# Tuning a nanobody against a DUF6968 family protein

The target was a DUF6968 family protein from Corynebacterium propinquum.

Target sequence: MPPMTNHKIIAQRTYELGESNFTIGFCQPRLEDDNWFCDVFTQGLEHNEFLSVGGIDQLQAIRLAISVIDSIIQAHPGAHSSGIEGVF

Starting nanobody, numbered sequentially along the chain: QVQLVESGGGLVQAGGTLKLSCAASGSISVMDILAWYRQAPGKQRELVASIYRAGGFVYADSVKGRFTISKDNAENTLYLRMNSLKPEDTAVYYCKAERTVRGEEYDYWGQGTQVTVSS

Predicted complex (target, then binder):
């Protein structure tokens, strides 16, 4: 299944990494089996991430998705967006 | 120091079920993150699922709906129940525990258990 084809992107950011770049973001939370899921994705990496992040409600799912995004960015030393390393 | 030992791997036909266990030598209730990773031959190690101390969990899109991560704090054991197994799930599965104490990060890894899914 192509990532996020049925899920609306809520936020994303493009990071520069050496001579290339990648985009990372998350999709609209959805309720599945009594848990809220917020999908996290990358585009433009050699090995892209496609993760379903679950929480008890929409806020928890989004908060955890942003934490997961930060962890992915930190795993690519030197990645930055306008000089910002990490999410903030 | 915590030691992690995986078990429950093996050979299974496609469509089958396996349950992996990760026994810890110490308390898992204090771990900030407990996770399963896997590595297929010639591929990078990838996250399969995580469970967070504060609540919440992560699944790789490729296993969501088929795999379930869970834990038993009293038994100090992390589990991965794998349903509807596919040949592409073939890999060595690793247990990981993460904890931060006074700003110091501690990562613990098991040695892995082989899962082989035949058609």
């Amino acid at each position: 299944m192509p990532p996020m084809t049925n899920h609306k992107i809520i936020a994303q950011r493009t990071y520069e990494l050496g001579e290339s770049n990648f985009t990372i973001g998350f999709c609209q939370p959805r309720l599945e089996d009594d848990n809220w899921f917020c999908d996290v994705f990358t585009q433009g990496l050699e090995h892209n991430e496609f993760l379903s992040v679950g929480g008890i409600d929409q806020l928890q799912a989004i908060r955890l998705a942003i934490s997961v995004i930060d962890s992915i960015i930190q795993a690519h030393p030197g990645a930055h967006s306008s000089g910002i390393e990490g999410v903030f | 120091q915590v030691q992690l030992v995986e078990s429950g791997g093996g050979l299974v036909q496609a469509g089958g079920t396996l349950k992996l266990s990760c026994a810890a030598s110490g308390s898992i209730s204090v771990m900030d993150i407990l996770a399963w990773y896997r590595q297929a031959p010639g591929k990078q190690r990838e996250l399969v699922a995580s469970i967070y101390r504060a609540g919440g969990f992560v699944y790789a899109d490729s296993v969501k709906g088929r795999f379930t991560i869970s834990k038993d704090n009293a038994e100090n054991t992390l589990y991965l129940r794998m349903n509807s197994l596919k040949p592409e799930d073939t890999a060595v599965y690793y247990c990981k525990a993460e904890r931060t104490v006074r700003g110091e990060e501690y990562d613990y890894w098991g040695q892995g258990t082989q899962v082989t899914v035949s058609s």

Every structure and binding outcome here is a prediction from a modelled interface, and none was measured.

## Trial 1: G56→A

The predicted grip of the G56→A variant on the target loosened sharply. In the starting design, binder G56 sat in CDR2 and only grazed target G54 and L64. With alanine, the binder could not be placed reliably. Glycine fits tight spaces and allows backbone angles that strain other residues, so even a methyl group may have been too much. The starting design remained the running best.

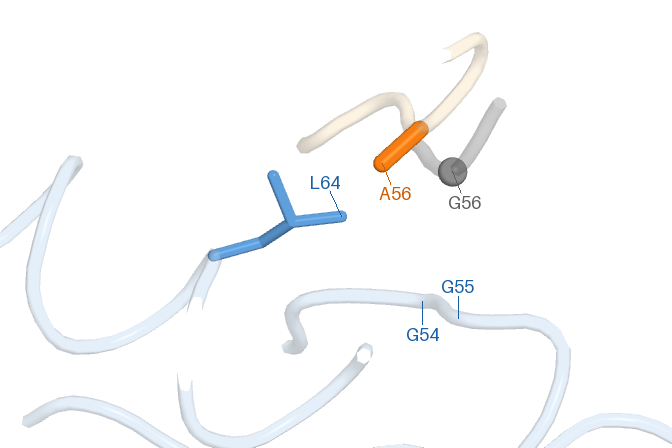
G56→A near target G54, G55 and L64, with the old side chain gray, the new one orange and target residues blue. In every panel, a dashed line is a polar contact in that particular model; the text goes by what most predictions agree on, which may be fewer bonds.

## Trial 2: Y59→A

Binding was computed for Y59→A, which hurt it badly. Binder Y59, in CDR2, had shared a backbone-to-backbone hydrogen bond with S52 on a target strand, whereas the variant had no dependable binding position. Alanine offers the same backbone groups, which suggested that the tyrosine side chain mattered too, perhaps by holding this stretch in shape.

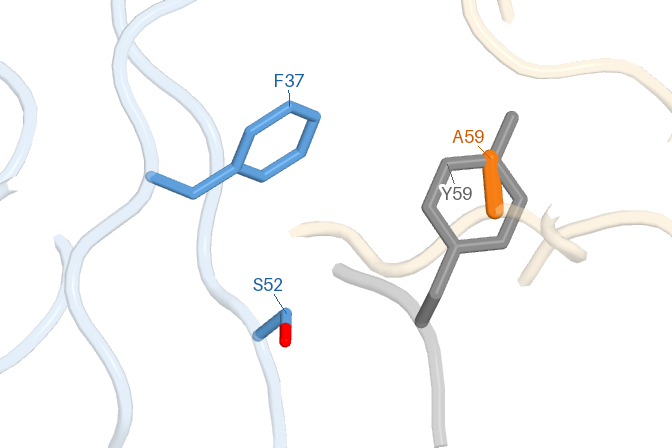
Y59→A beside target F37 and S52.

## Trial 3: G56→V

G56→V was predicted to be highly unfavorable for binding. Glycine's light contact with target G54 and L64 gave way to a complex too uncertain to interpret. Valine branches close to the backbone, so it plausibly posed the same problem of space or backbone geometry as alanine.

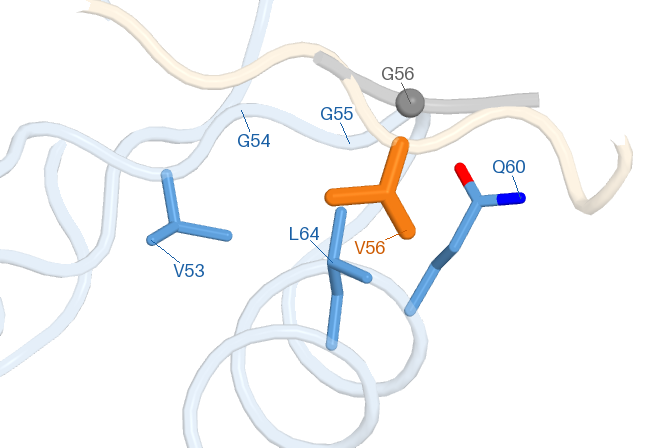
G56→V laid onto the earlier pose, with target V53, G54, Q60 and L64.

## Trial 4: G56→Y

After G56→Y, the binder was expected to bind far more loosely. A tyrosine ring might in principle have extended the faint contact with L64 on the target helix, but no convincing arrangement emerged. Small, branched and aromatic replacements had all fared poorly, pointing to a need for glycine itself.

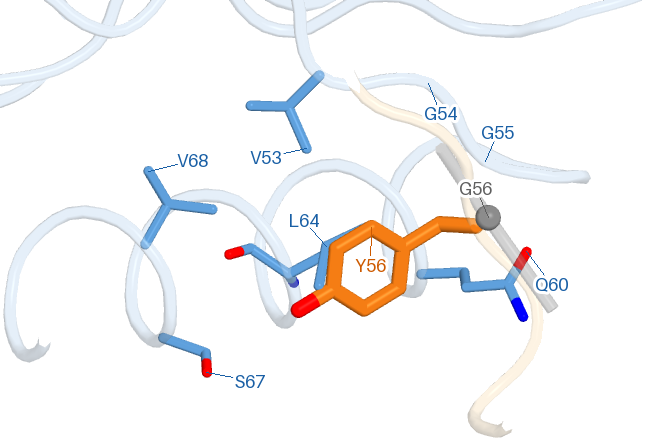
G56→Y overlaid on the earlier pose, with target G54, L64, S67 and V68.

## Trial 5: A54→E

For the A54→E variant, the predicted strength of binding grew. Binder A54, in CDR2, had only brushed Q60 in a target helix, while E54 made a backbone hydrogen bond to it. Elsewhere, binder framework residue D61 gained contact with target M4.

Because the new bond involved backbone, the gain may have reflected a better-seated loop more than the added charge. A54→E was carried forward in the running best.

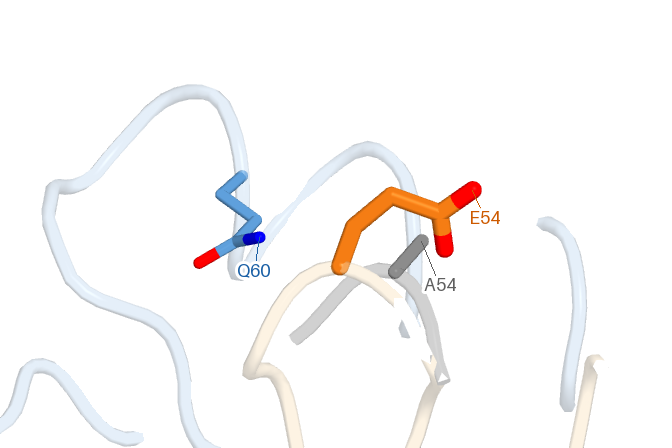
A54→E beside target Q60.

## Trial 6: Y59→Q

Given Y59→Q, the variant was expected to fall far short of the running best in binding the target. Glutamine kept the backbone bond with target S52. Nearby, binder D61 gained a hydrogen bond to that serine, but lost contact with target M4 and came close to target D39. Repulsion between the two aspartates may have added to the cost of removing the ring.

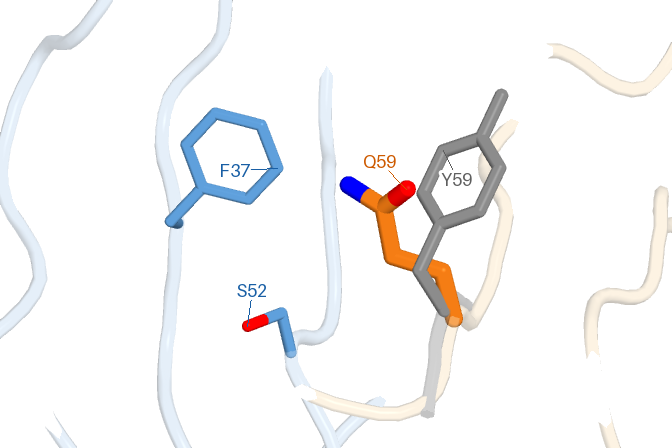
Y59→Q with target F37 and S52.

## Trial 7: F57→S

The modelled grip of the F57→S variant loosened greatly. Binder F57, in CDR2, had done two jobs: it rested against target N35, F37 and G54, and its backbone hydrogen-bonded to that of G54. With serine, no trustworthy pose was found. A small polar side chain probably could not cover the strand surface beneath the ring.

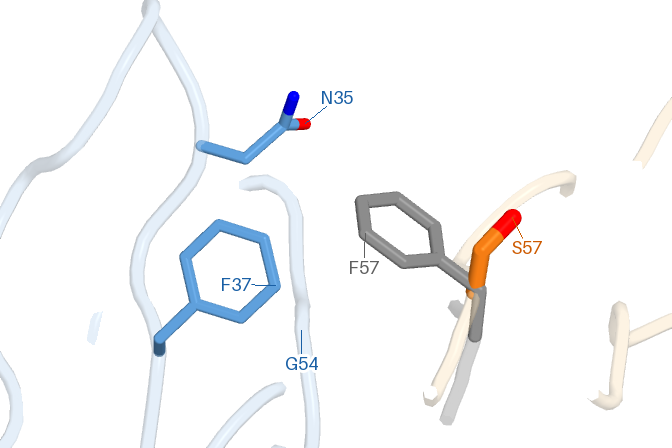
F57→S placed on the earlier pose, with target N35, F37 and G54.

## Trial 8: F57→Q

Binding was modelled for F57→Q, which hurt it severely. The binder's placement became uncertain, leaving no new contacts to compare. Glutamine reaches farther than serine, but its flexible chain and polar amide were likely a poor substitute for a flat, nonpolar face against target F37.

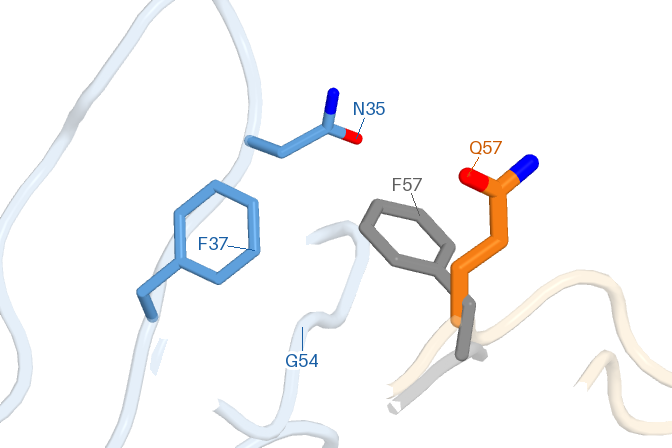
F57→Q superimposed on the earlier pose, near target N35, F37 and G54.

## Trial 9: F57→L

F57→L was strongly unfavorable for predicted binding. Leucine preserved the position's hydrophobic character, yet the binder again lacked a reliable pose. Hydrophobicity alone therefore seemed insufficient for the patch formed by target N35, F37 and G54, which may have required the breadth and flatness of a ring.

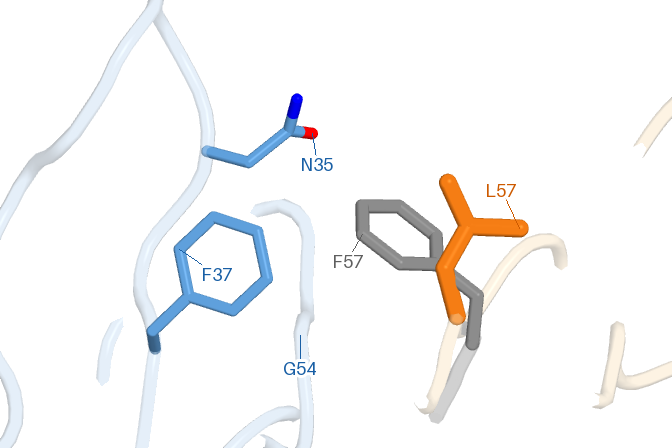
F57→L laid onto the earlier pose, beside target N35, F37 and G54.

## Trial 10: F57→V

After F57→V, the binder was predicted to bind much more loosely, and its position on the target was unresolved. Valine is nonpolar but shorter than leucine, so it presumably could not span the surface that phenylalanine had covered. The running best kept F57.

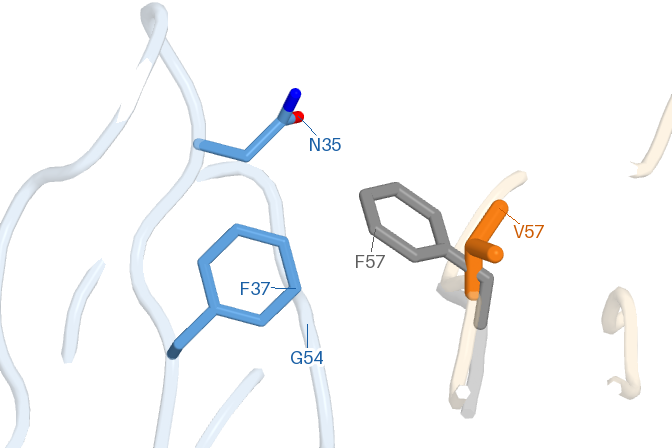
F57→V overlaid on the earlier pose, with target N35, F37 and G54.

## Trial 11: V58→Y

For the V58→Y variant, the computed strength of binding shrank markedly. Binder V58, in CDR2, had nestled against target strand residues L51 and V53, while tyrosine yielded no credible complex. A compact nonpolar group suited those neighbors, and the larger ring may have crowded the adjacent backbone hydrogen bonds apart.

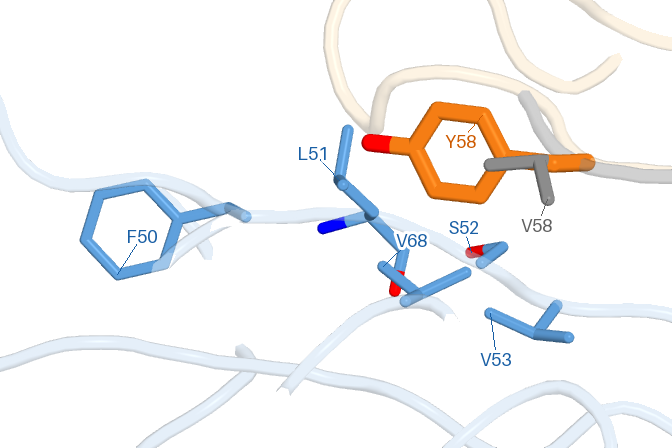
V58→Y placed on the earlier pose, with target F50, L51, V53 and V68.

## Trial 12: Y59→E

Given Y59→E, the variant was expected to trail the running best in binding by a wide margin. The backbone bond to target S52 survived and no other contact changed, so the contacts did not explain the loss. As with alanine and glutamine, the missing aromatic side chain was a possible cause.

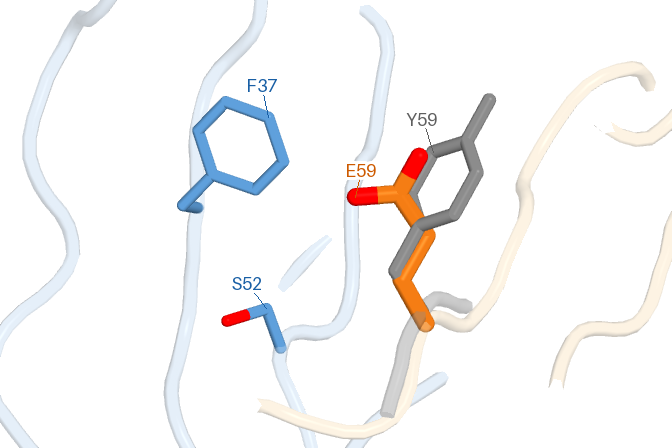
Y59→E near target F37 and S52.

## Trial 13: R99→E

The predicted grip of the R99→E variant neither tightened nor loosened appreciably. Binder position 99, in CDR3, made no consistent target contact with either side chain, which probably explained why reversing its charge mattered so little. Binder framework residue L47 lost its contact with target L51 at no evident cost. The mutation was not kept.

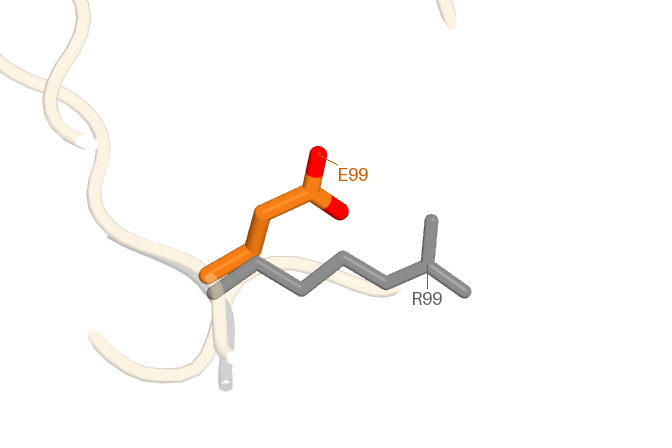
R99→E, with no target residue close enough to be drawn.

## Trial 14: Y52→F

Binding was computed for Y52→F, which helped it. Binder Y52, in CDR2, had leaned against L64 on the target helix, and phenylalanine did the same, so no new contact accounted for the gain. Dropping the hydroxyl while keeping the ring may have eased burial beside the nonpolar leucine. Y52→F joined A54→E in the running best.

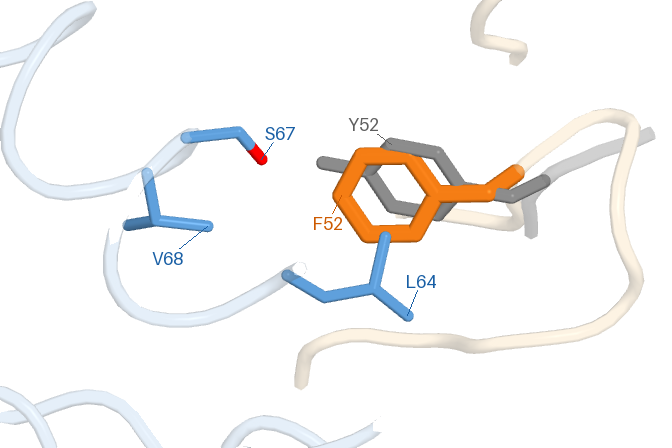
Y52→F beside target L64, S67 and V68.

## Trial 15: F57→N

F57→N was predicted to be very unfavorable for binding. Asparagine retained the backbone hydrogen bond with target G54 but lost the packing against target N35, F37 and G54. This separated the two jobs of binder F57, supporting the inference that the backbone bond could not compensate for the ring.

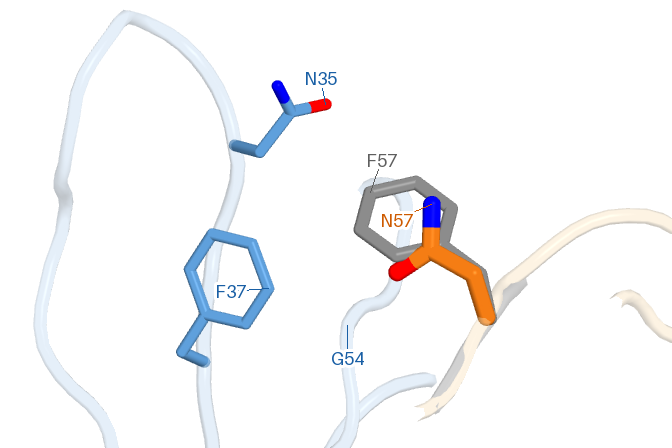
F57→N with target N35, F37 and G54.

## Trial 16: Y59→T

After Y59→T, the binder was expected to bind far more loosely. Threonine maintained the backbone bond with target S52, and binder framework residue K64 added a hydrogen bond to the same serine. These contacts left the decline unexplained, though it again fitted a supporting role for the tyrosine ring. The running best kept Y59.

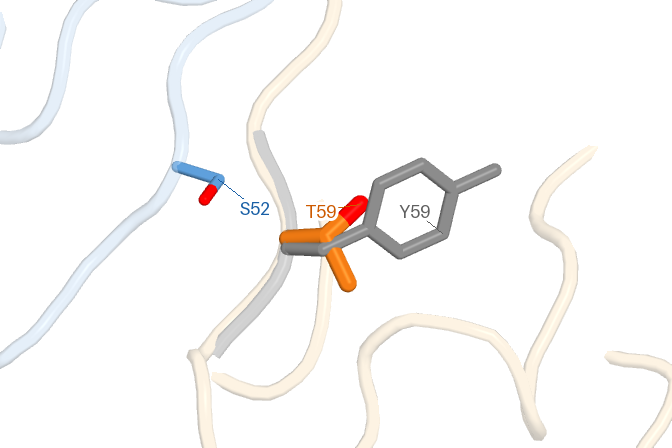
Y59→T beside target S52.

## The final design

The best design overall carried Y52→F and A54→E. It was predicted to bind far better than the starting nanobody, with moderate confidence in its modelled interface.

Final sequence: QVQLVESGGGLVQAGGTLKLSCAASGSISVMDILAWYRQAPGKQRELVASIFREGGFVYADSVKGRFTISKDNAENTLYLRMNSLKPEDTAVYYCKAERTVRGEEYDYWGQGTQVTVSS

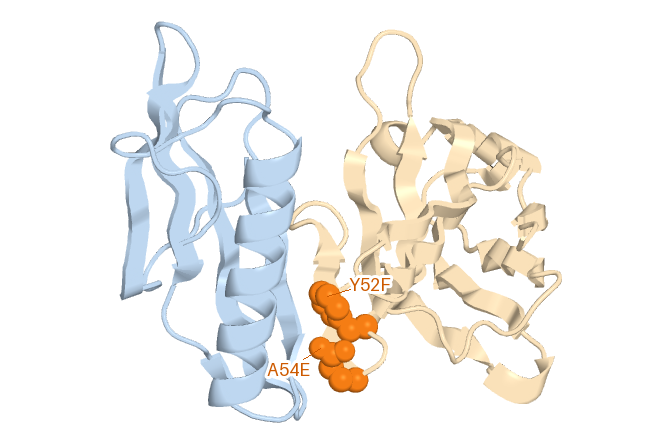
The final complex, with the target pale blue, the binder pale orange and the side chains from Y52→F and A54→E as orange spheres.

## What this target wants from a binder

The predictions favored a binder that lay along a target strand and its adjoining residues, pairing the backbones of binder F57, Y59 and D61 with those of target G54, S52 and F50. Along that stretch, they preferred aromatic F57 against target N35 and F37, compact V58 against target L51 and V53, and tyrosine at 59. Toward the target's helical surface, they favored a ring without a hydroxyl at binder position 52, and glutamate over alanine at 54.

The framework also contributed, with binder Q44 against target H47, binder L47 against target L51, and a salt bridge from binder K64 to target E32, despite the like charge of nearby target R30. These positions were never varied, so their preferences remained unknown.

The predictions argued against adding a side chain at binder G56, putting a bulky ring at 58, or trading the rings at 57 and 59 for nonaromatic groups, even when the backbone hydrogen bonds survived.